Fitting a minibinder to a Pseudomonas DUF6957 protein

The site on this target, a DUF6957 domain-containing protein from an unclassified Pseudomonas, poses a problem of mixed chemistry. Methionines and aromatic rings that invite nonpolar packing lie beside polar groups that need new partners when water is displaced. An 84-residue minibinder has to accommodate both. Every structure and binding effect described here is computed rather than measured.

Target sequence: MEELYAVTDLLYKGGSPMPSRDLTENEAIALAEGTKPHKPWCIVKNWIWVDLEVSLEAQEAIQKTGYSPVMMYAHYVINDSKGRFNRGDWVRSTPLLTFAEQCLFETRNTIYVLTGEGTRKNAKPSTLMKIF

Starting binder: QRPYYYLPDEALDRLIALLERLARQGLSAEEIIEPLERFFEENGVDVDDDLIEFIAIYIALFRKVSPLFINFLRNQFQHPPHID

The two are predicted to dock like this:
């Protein structure tokens, strides 16, 4: 099925290397809490920065609402402040609001701290709906 | 890891109708979240905040409930915990 192939391709194939930070767990926690001390955080590794393949009209519509047309997927959760995920779980985000400090991927409900090596890929919204 | 929720067919139909109405009203994603939260509360389903946000953003962005999105909703809400 073409949809399953697209998901497998997103999760396991290719991607461009992204700049990354080699943070300890304690450094990652401190950075997230220093930014917004009451907001949930989630420290991840083996992450993928996913640019959404959308029309220019859709891209403008998303950005007008304060979101970037970007989501992330991580193969490995190191530590989630609210216990929503166990160590070793995978996780995916909603669209990005703010990216800071080369590692703080902030969404409406969570600051994801991107640690270690990561990649950048493109995917259609339909592909991302399959992993959500 | 993904939670399983359940809505019977008639509740899912009502959800789709709600989303079609919200899509026509030109509401922002933020403005769509509250009606969705209310819908799920009234139907006794404690839906994850990120899923609610994702639905709201989709509707705000695309202004329609496509067949693709209906299939997404079925996958989220028609897989009861006891089904293999």
């Amino acid at each position: 099925m073409e949809e399953l192939y697209a998901v497998t391709d997103l999760l396991y194939k290719g991607g461009s290397p992204m700049p990354s930070r080699d943070l300890t767990e304690n450094e990652a926690i401190a950075l997230a809490e220093g930014t917004k001390p009451h907001k949930p955080w989630c420290i991840v590794k083996n992450w993928i920065w996913v640019d959404l393949e959308v029309s220019l009209e859709a891209q403008e519509a998303i950005q007008k609402t304060g979101y970037s047309p970007v989501m992330m997927y991580a193969h490995y959760v190191i530590n989630d402040s609210k216990g929503r995920f166990n160590r070793g779980d995978w996780v995916r985000s909603t669209p990005l609001l703010t990216f800071a400090e080369q590692c703080l991927f902030e969404t409406r409900n969570t600051i994801y701290v991107l640690t270690g090596e990561g990649t950048r890929k493109n995917a259609k919204p339909s592909t991302l709906m399959k992993i959500f | 890891q993904r939670p399983y929720y359940y809505l019977p067919d008639e509740a899912l139909d009502r959800l789709i109708a709600l989303l079609e109405r919200l899509a026509r009203q030109g509401l922002s994603a933020e403005e769509i979240i509250e009606p969705l939260e209310r819908f799920f509360e009234e139907n006794g389903v404690d839906v994850d905040d990120d899923l609610i946000e994702f639905i709201a953003i989709y509707i705000a962005l695309f202004r329609k409930v496509s067949p693709l999105f209906i299939n997404f909703l079925r996958n989220q809400f028609q897989h009861p915990p006891h089904i293999d």

In the starting model, the binder's third helix supplies much of the interface, with D50 and E53 making hydrogen bonds and L51, F54, I57, Y58 and L61 making nonpolar contacts. The second helix meets target R108, while the fourth lies against target M129 and F132. Each step applies changes to the reference, meaning the best design so far, and is judged against it. All changes are in the binder.

Problem: Is E53L+F54R likely to make the binder stickier toward the target?

Solution: No, likely far less sticky, and no reliable pose emerges. Binder E53 hydrogen-bonds to target Y67, T94 and N109, which a leucine side chain cannot do. Binder F54 rests against target M71, M129 and F132, a nonpolar setting ill suited to arginine. Either mismatch could be responsible.

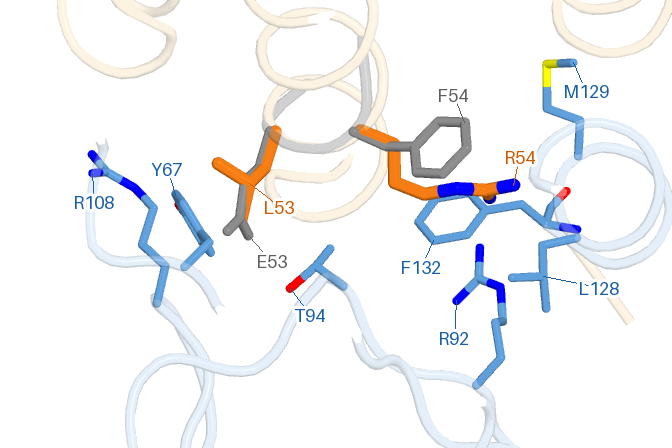
E53L+F54R overlaid on the earlier pose near target Y67, T94, M129 and F132, with old side chains gray, new ones orange and target residues blue. The close-ups each come from a single predicted structure, whose polar contacts are dashed; some don't hold up in repeat predictions, and the text doesn't count them.

Problem: Is predicted binding preserved in the Q1N+Q25E variant?

Solution: Preserved and improved, so this becomes the reference. In the binder's opening loop, Q1 touches target F85 and W90 and hydrogen-bonds to the W90 backbone. The shorter N1 lies against target D89 and W90. Position 25, in the first helix, has no lasting target contact either way, and the contacts do not explain the gain.

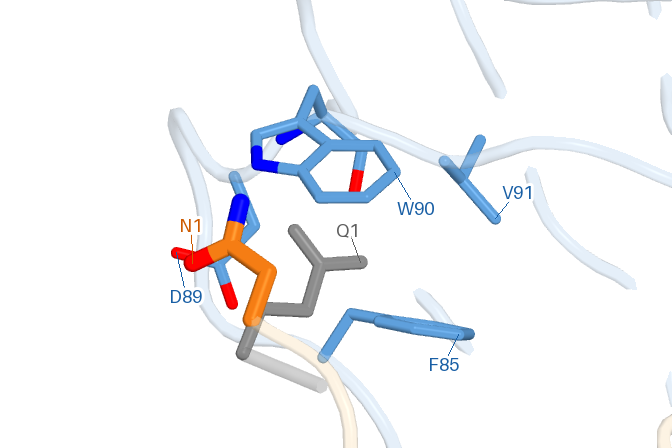
Q1N beside target F85, D89 and W90.

Problem: Is modelled binding preserved, improved or reduced following E53S+F72W?

Solution: Reduced. Serine keeps the hydrogen bond to target N109 but loses glutamate's contacts with Y67, T94 and R108. In the fourth helix, W72 retains the packing on target M129 and F132 and adds a bond to the M129 backbone. Elsewhere, binder E30 bonds to target Y67, N1 leaves target W90, and R2 nears the similarly charged target R92. The thinner network at 53 is a plausible cause.

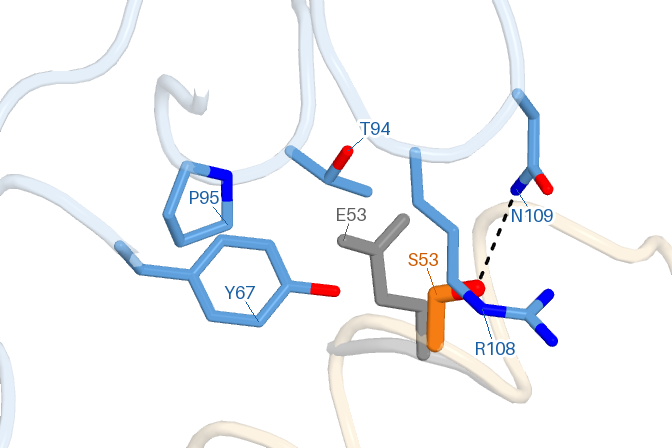
E53S among target Y67, T94, R108 and N109.

Problem: What would you expect if I33E+F54Y were applied to the binder?

Solution: Expect much weaker binding, with no trustworthy pose. Binder I33, in the second helix, leans on target R108. Glutamate might pair with that arginine, but gives up nonpolar surface. Tyrosine at 54 brings a hydroxyl toward the target's methionines, where it may lack room or a partner.

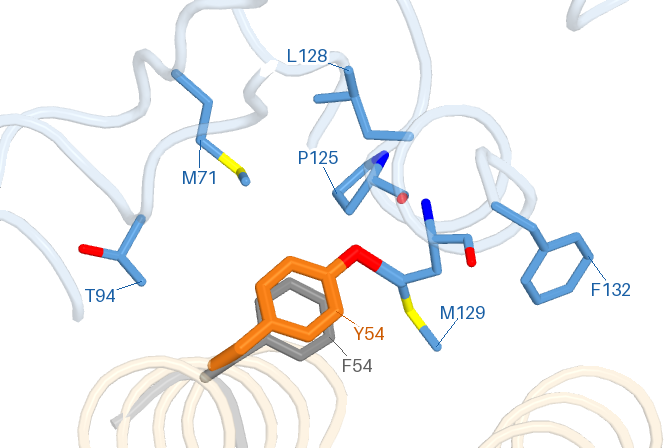
F54Y near target M71, M129 and F132.

Problem: Is E53D+L68F likely to make the binder stickier?

Solution: No, likely far less sticky, and its placement is uncertain. Aspartate keeps the charge at 53 but is a carbon shorter, perhaps too short to span target Y67, T94 and N109. Phenylalanine also adds bulk where binder L68, in the fourth helix, meets target S126 and M129.

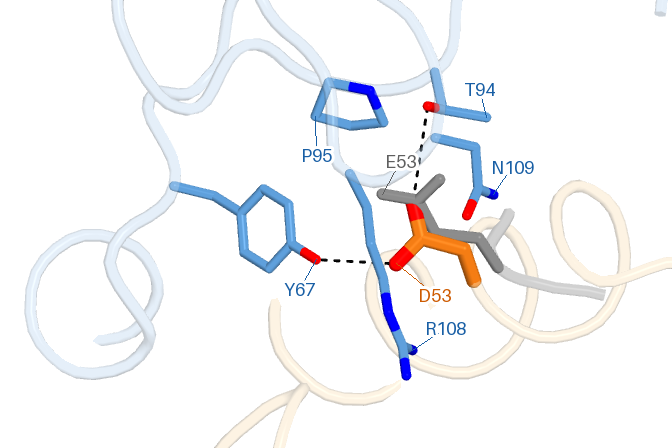
E53D near target Y67, T94 and N109.

Problem: Is predicted binding preserved in the I57Y+Q76E variant?

Solution: No, it is sharply reduced, and the model settles on no convincing pose. Binder I57 fits against target Y67 and P95, where tyrosine may be too large. Binder Q76 hydrogen-bonds to the backbone of target F132, and glutamate lacks its amide donor.

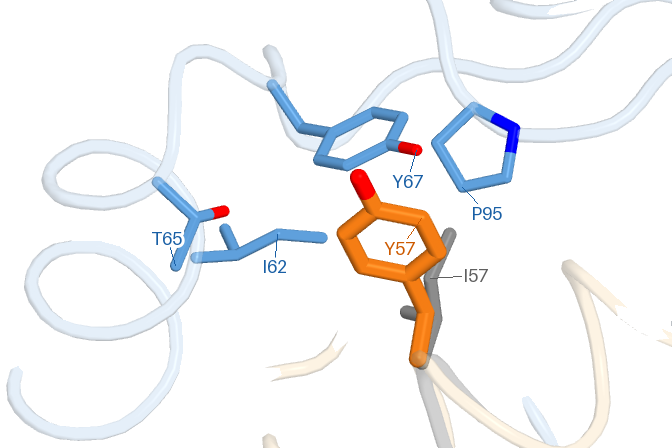
I57Y superimposed on the earlier pose beside target Y67 and P95.

Problem: Is modelled binding preserved, improved or reduced following L61I+Q76W?

Solution: Greatly reduced, and the binder shifts. Position 61 trades contact with target A58 for I62. W76 rests on target F132 without glutamine's backbone hydrogen bond, and binder N1 loses its packing on target W90. The lost bond or isoleucine's different branching could unsettle the fit.

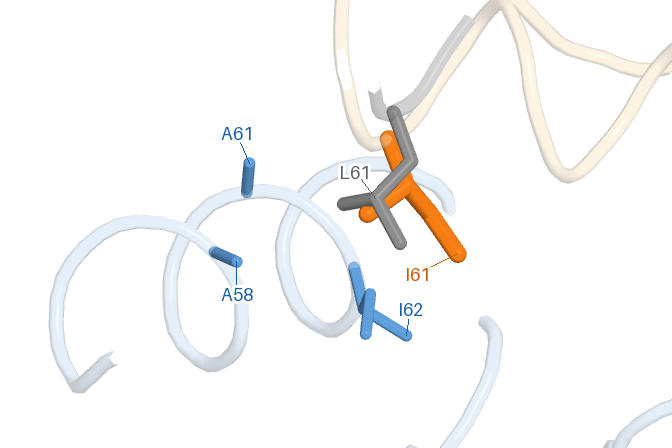
L61I beside target A58, A61 and I62.

Problem: What would you expect from applying I57V+L61F?

Solution: Expect stronger binding, probably, and this becomes the reference. The smaller V57 keeps isoleucine's contacts with target Y67 and P95. Where L61 touches target A58, F61 reaches I62, Y67 and P95. These residues sit a helical turn apart, so trimming one may make room for the other, though neither change is tested alone.

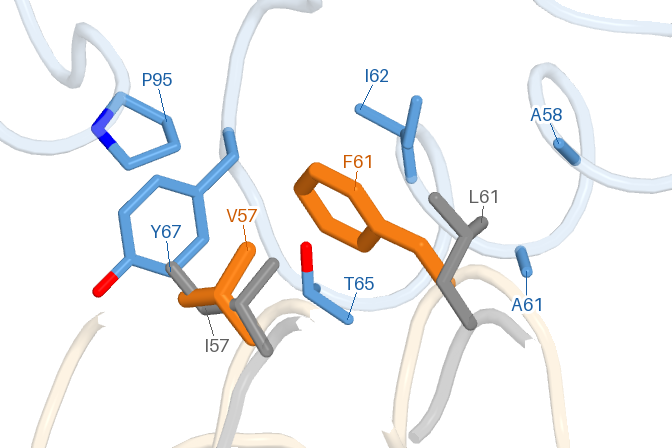
I57V+L61F against target I62, Y67 and P95.

Problem: Is N1L+L51W likely to make the binder stickier?

Solution: No, likely far less sticky, with no dependable pose. In the current reference, N1 touches target W90 and hydrogen-bonds to its backbone, and leucine removes the polar side chain there. Tryptophan may overcrowd the spot where binder L51 meets target F132.

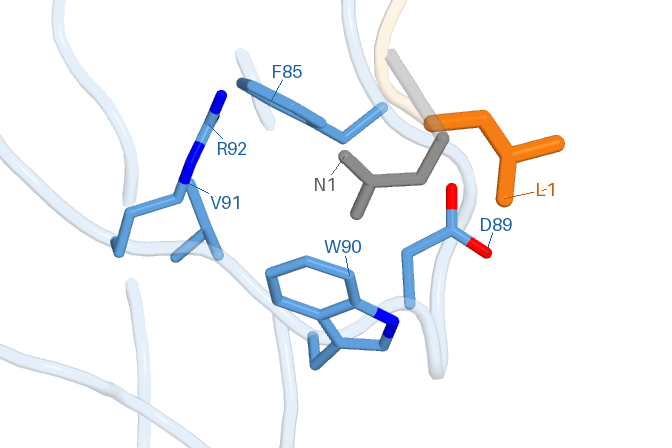
N1L placed on the earlier pose near target D89 and W90.

Problem: Is predicted binding preserved in the L68D+I70E variant?

Solution: Yes, essentially preserved, and the reference stays. Binder L68 lies against target S126 and M129, whereas D68 only grazes them. Position 70, also in the fourth helix, makes no sustained target contact before or after. Leucine's packing at 68 therefore seems dispensable.

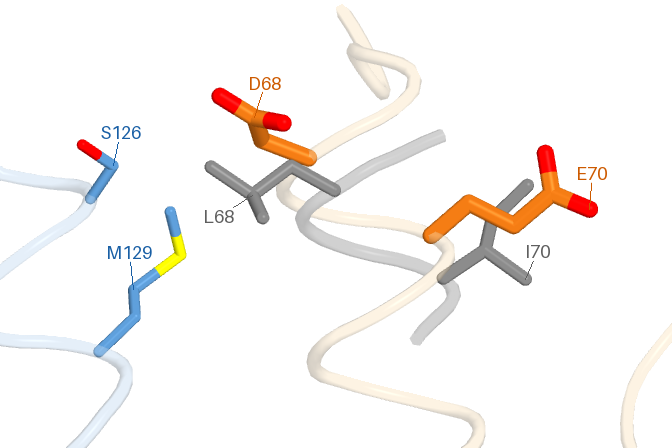
L68D+I70E with target S126 and M129.

Problem: Is modelled binding preserved, improved or reduced following L51F+E53I?

Solution: Greatly reduced, leaving the pose unresolved. Isoleucine cannot supply glutamate's hydrogen bonds to target Y67, T94 and N109. A ring at 51 could in principle stack on target F132, but may not fit the space leucine occupies.

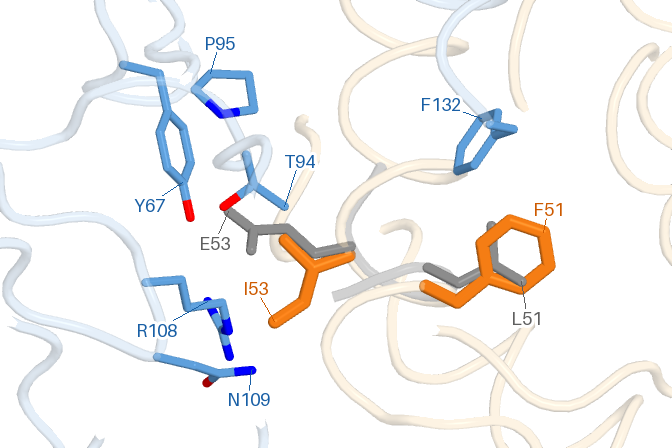
L51F+E53I near target Y67, T94, N109 and F132.

Problem: What would you expect from applying D50K+F72M?

Solution: Expect much weaker binding and no well-defined pose. Binder D50 touches target T94 and hydrogen-bonds to N109. Lysine lengthens the side chain and reverses its charge, plausibly a poor choice near target R108. Methionine at 72 also removes the ring lying against target M129 and F132.

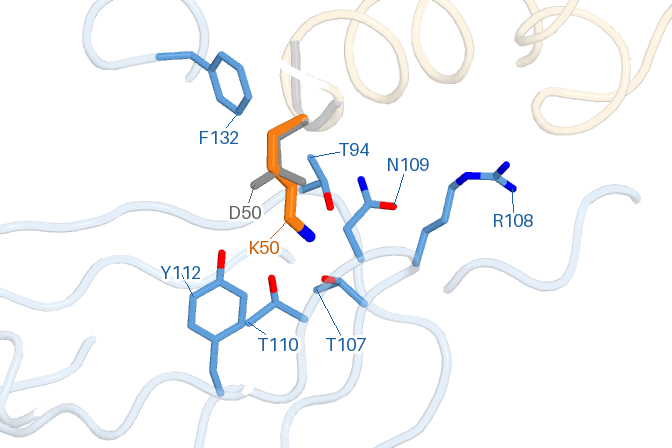
D50K overlaid on the earlier pose near target T94, R108 and N109.

Problem: Is L51F+E53R likely to make the binder stickier?

Solution: No, likely far less sticky, again without a credible pose. Arginine can hydrogen-bond, but it puts a positive donor where glutamate offers acceptors, next to target R108. Since L51F, facing target F132, is also present here and with E53I, it could contribute to both losses.

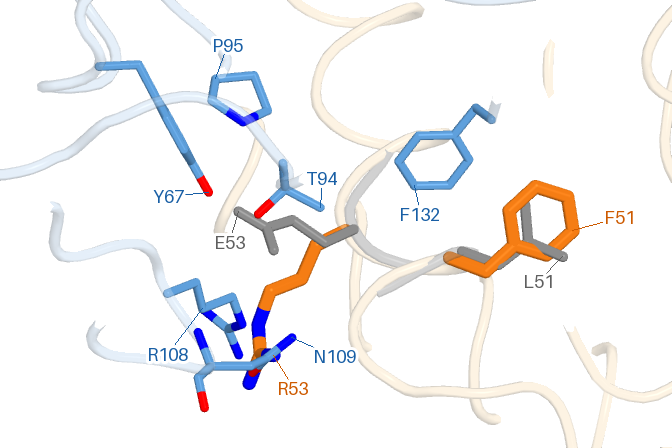
L51F+E53R set on the earlier pose near target Y67, R108, N109 and F132.

Problem: Is predicted binding preserved in the D50N+Q76W variant?

Solution: No, it falls steeply, and the binder has no assured placement. Asparagine is close to aspartate in size but lacks its charge, which may weaken the bond to target N109. Q76W again replaces the glutamine that bonds to target F132, so the loss cannot be assigned to position 50.

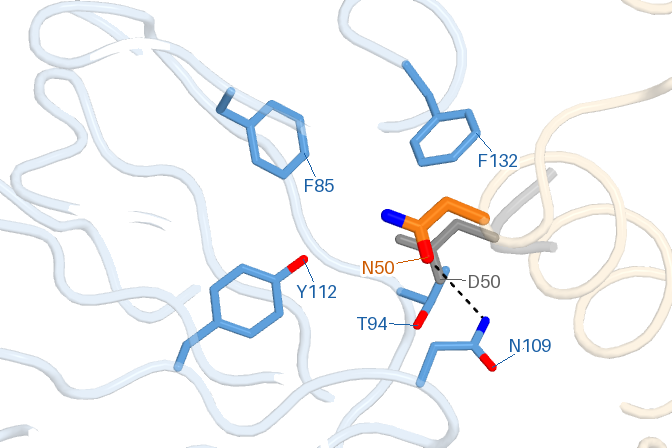
D50N near target T94, N109 and Y112.

Problem: Is modelled binding preserved, improved or reduced following I33Q+D50E?

Solution: Greatly reduced, with no reliable pose. Glutamate keeps the charge at 50, but its extra carbon may carry the carboxylate past target N109. Glutamine meanwhile puts a polar group in place of the isoleucine resting on target R108.

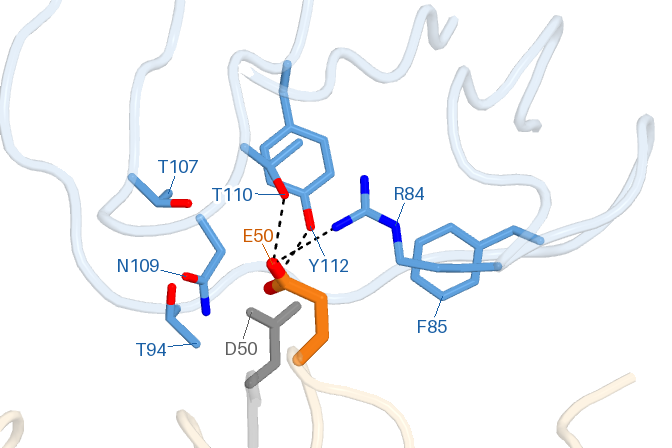
D50E near target T94, N109 and Y112.

Problem: What would you expect from applying L51H+L68F?

Solution: Expect much weaker binding. H51 still touches target F132, though it is more polar than leucine. F68 loses contact with target S126 and only brushes M129. Because little contact at 68 is tolerated in L68D+I70E, histidine or the bulk of phenylalanine seems a likelier cause than the lost packing.

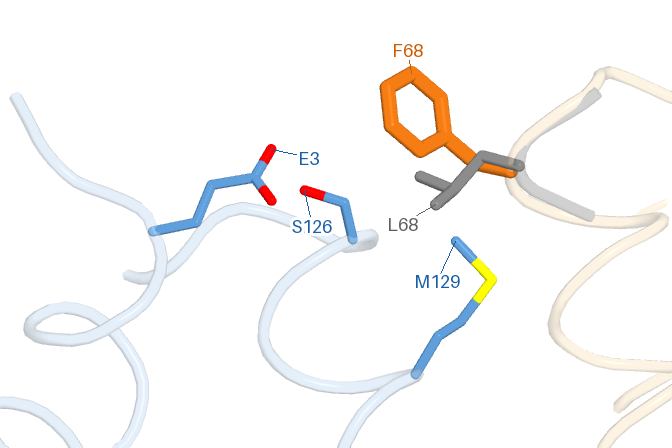
L68F near target S126 and M129.

Problem: Is N1H+F61Q likely to make the binder stickier?

Solution: No, likely less sticky, and the binder adopts a different pose. H1 has no persistent contact to replace asparagine's with target W90. Q61 leaves the target's I62, Y67 and P95, instead touching Y5 and hydrogen-bonding to T8 and D9. A polar amide may suit the original patch poorly.

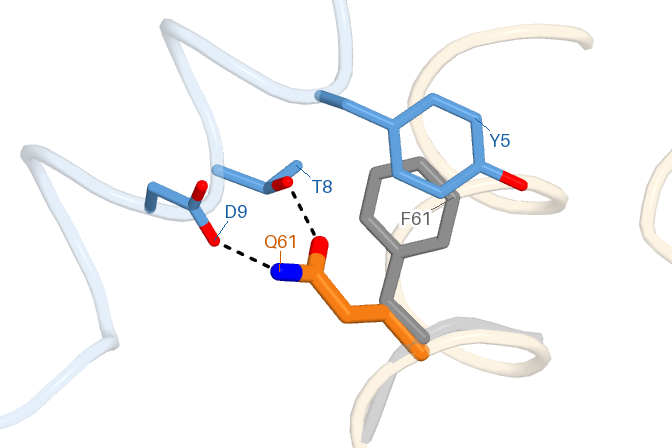
F61Q near target Y5, T8 and D9, with the earlier binder overlaid on the new pose.

Problem: Is predicted binding preserved in the F61A+L68E variant?

Solution: Yes, essentially preserved, and the reference stays. A61 keeps contact with target I62 but loses Y67 and P95. E68 touches target S126 and M129 as leucine does, and binder A29 gains contact with target T65. Unless these offset a loss, the ring at 61 is optional, which cautions against crediting it alone for the I57V+L61F gain.

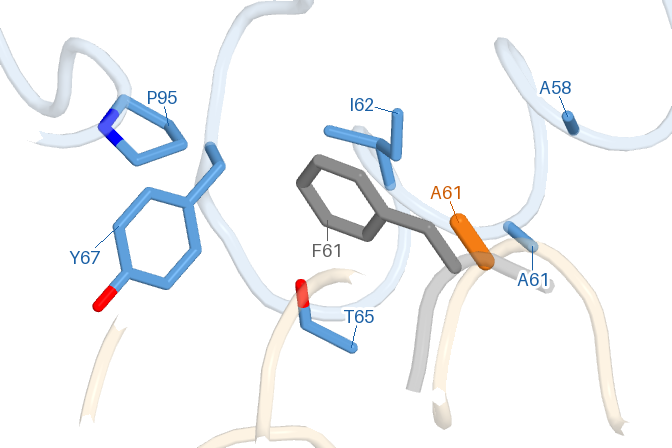
F61A beside target I62, Y67 and P95.

Problem: Is modelled binding preserved, improved or reduced following P35E+E37K?

Solution: Improved, making this the reference. Both positions lie in the second helix, and neither holds a target contact before or after, although binder F61 now also touches target T65. Replacing proline may steady the helix, and the altered charges may matter, but the contacts leave the gain largely unexplained.

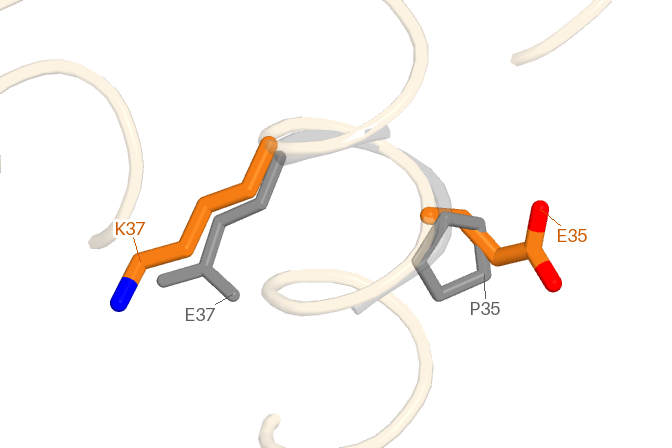
P35E+E37K, with no target residue close enough to be drawn.

The best design overall carries Q1N+Q25E, I57V+L61F and P35E+E37K. It is predicted to bind far better than the starting design, with a confidently modelled interface.

Final binder: NRPYYYLPDEALDRLIALLERLAREGLSAEEIIEELKRFFEENGVDVDDDLIEFIAVYIAFFRKVSPLFINFLRNQFQHPPHID

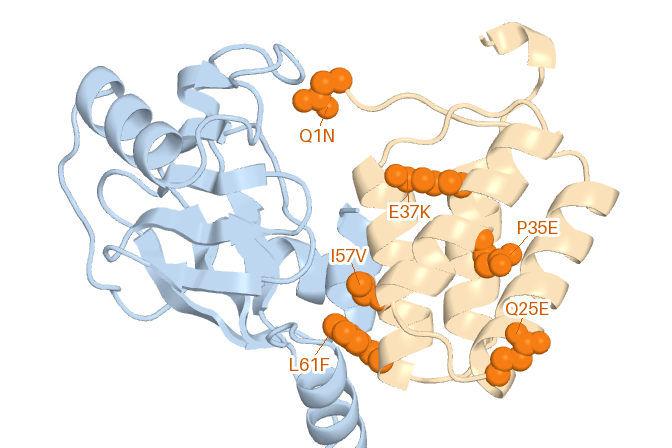
The final complex, with the target pale blue, the binder pale orange and the side chains that differ from the start as orange spheres.

What does this target want from a binder? Since the changes come in pairs, preferences at single positions are inferences. The predictions favor keeping D50 and E53 as the polar core facing target Y67, T94, R108 and N109. Every variant that alters either fares worse, even when the charge is kept, which suggests that reach matters too. Nearby, binder E30 forms a salt bridge with target R108 and I33 packs against it.

The predictions also favor a close nonpolar fit, with L51 against target F132, F54 against M71, M129 and F132, and F72 against M129 and F132. Binder Y58 and F69 add cover on target M129, and F62 meets target V54, A58 and P125, though these are never varied. Q76 supplies an amide for the backbone of target F132. Beside target Y67 and P95, a compact residue at 57 and a nonpolar one at 61 do well, with alanine tolerated at 61.

The predictions argue against rings at 51, 57 and 68, polar or charged replacements at 33 and 54, glutamine at 61, and loss of the glutamine at 76. Position 68 accepts acidic side chains, and surface positions away from the interface are worth exploring once the core contacts are in place.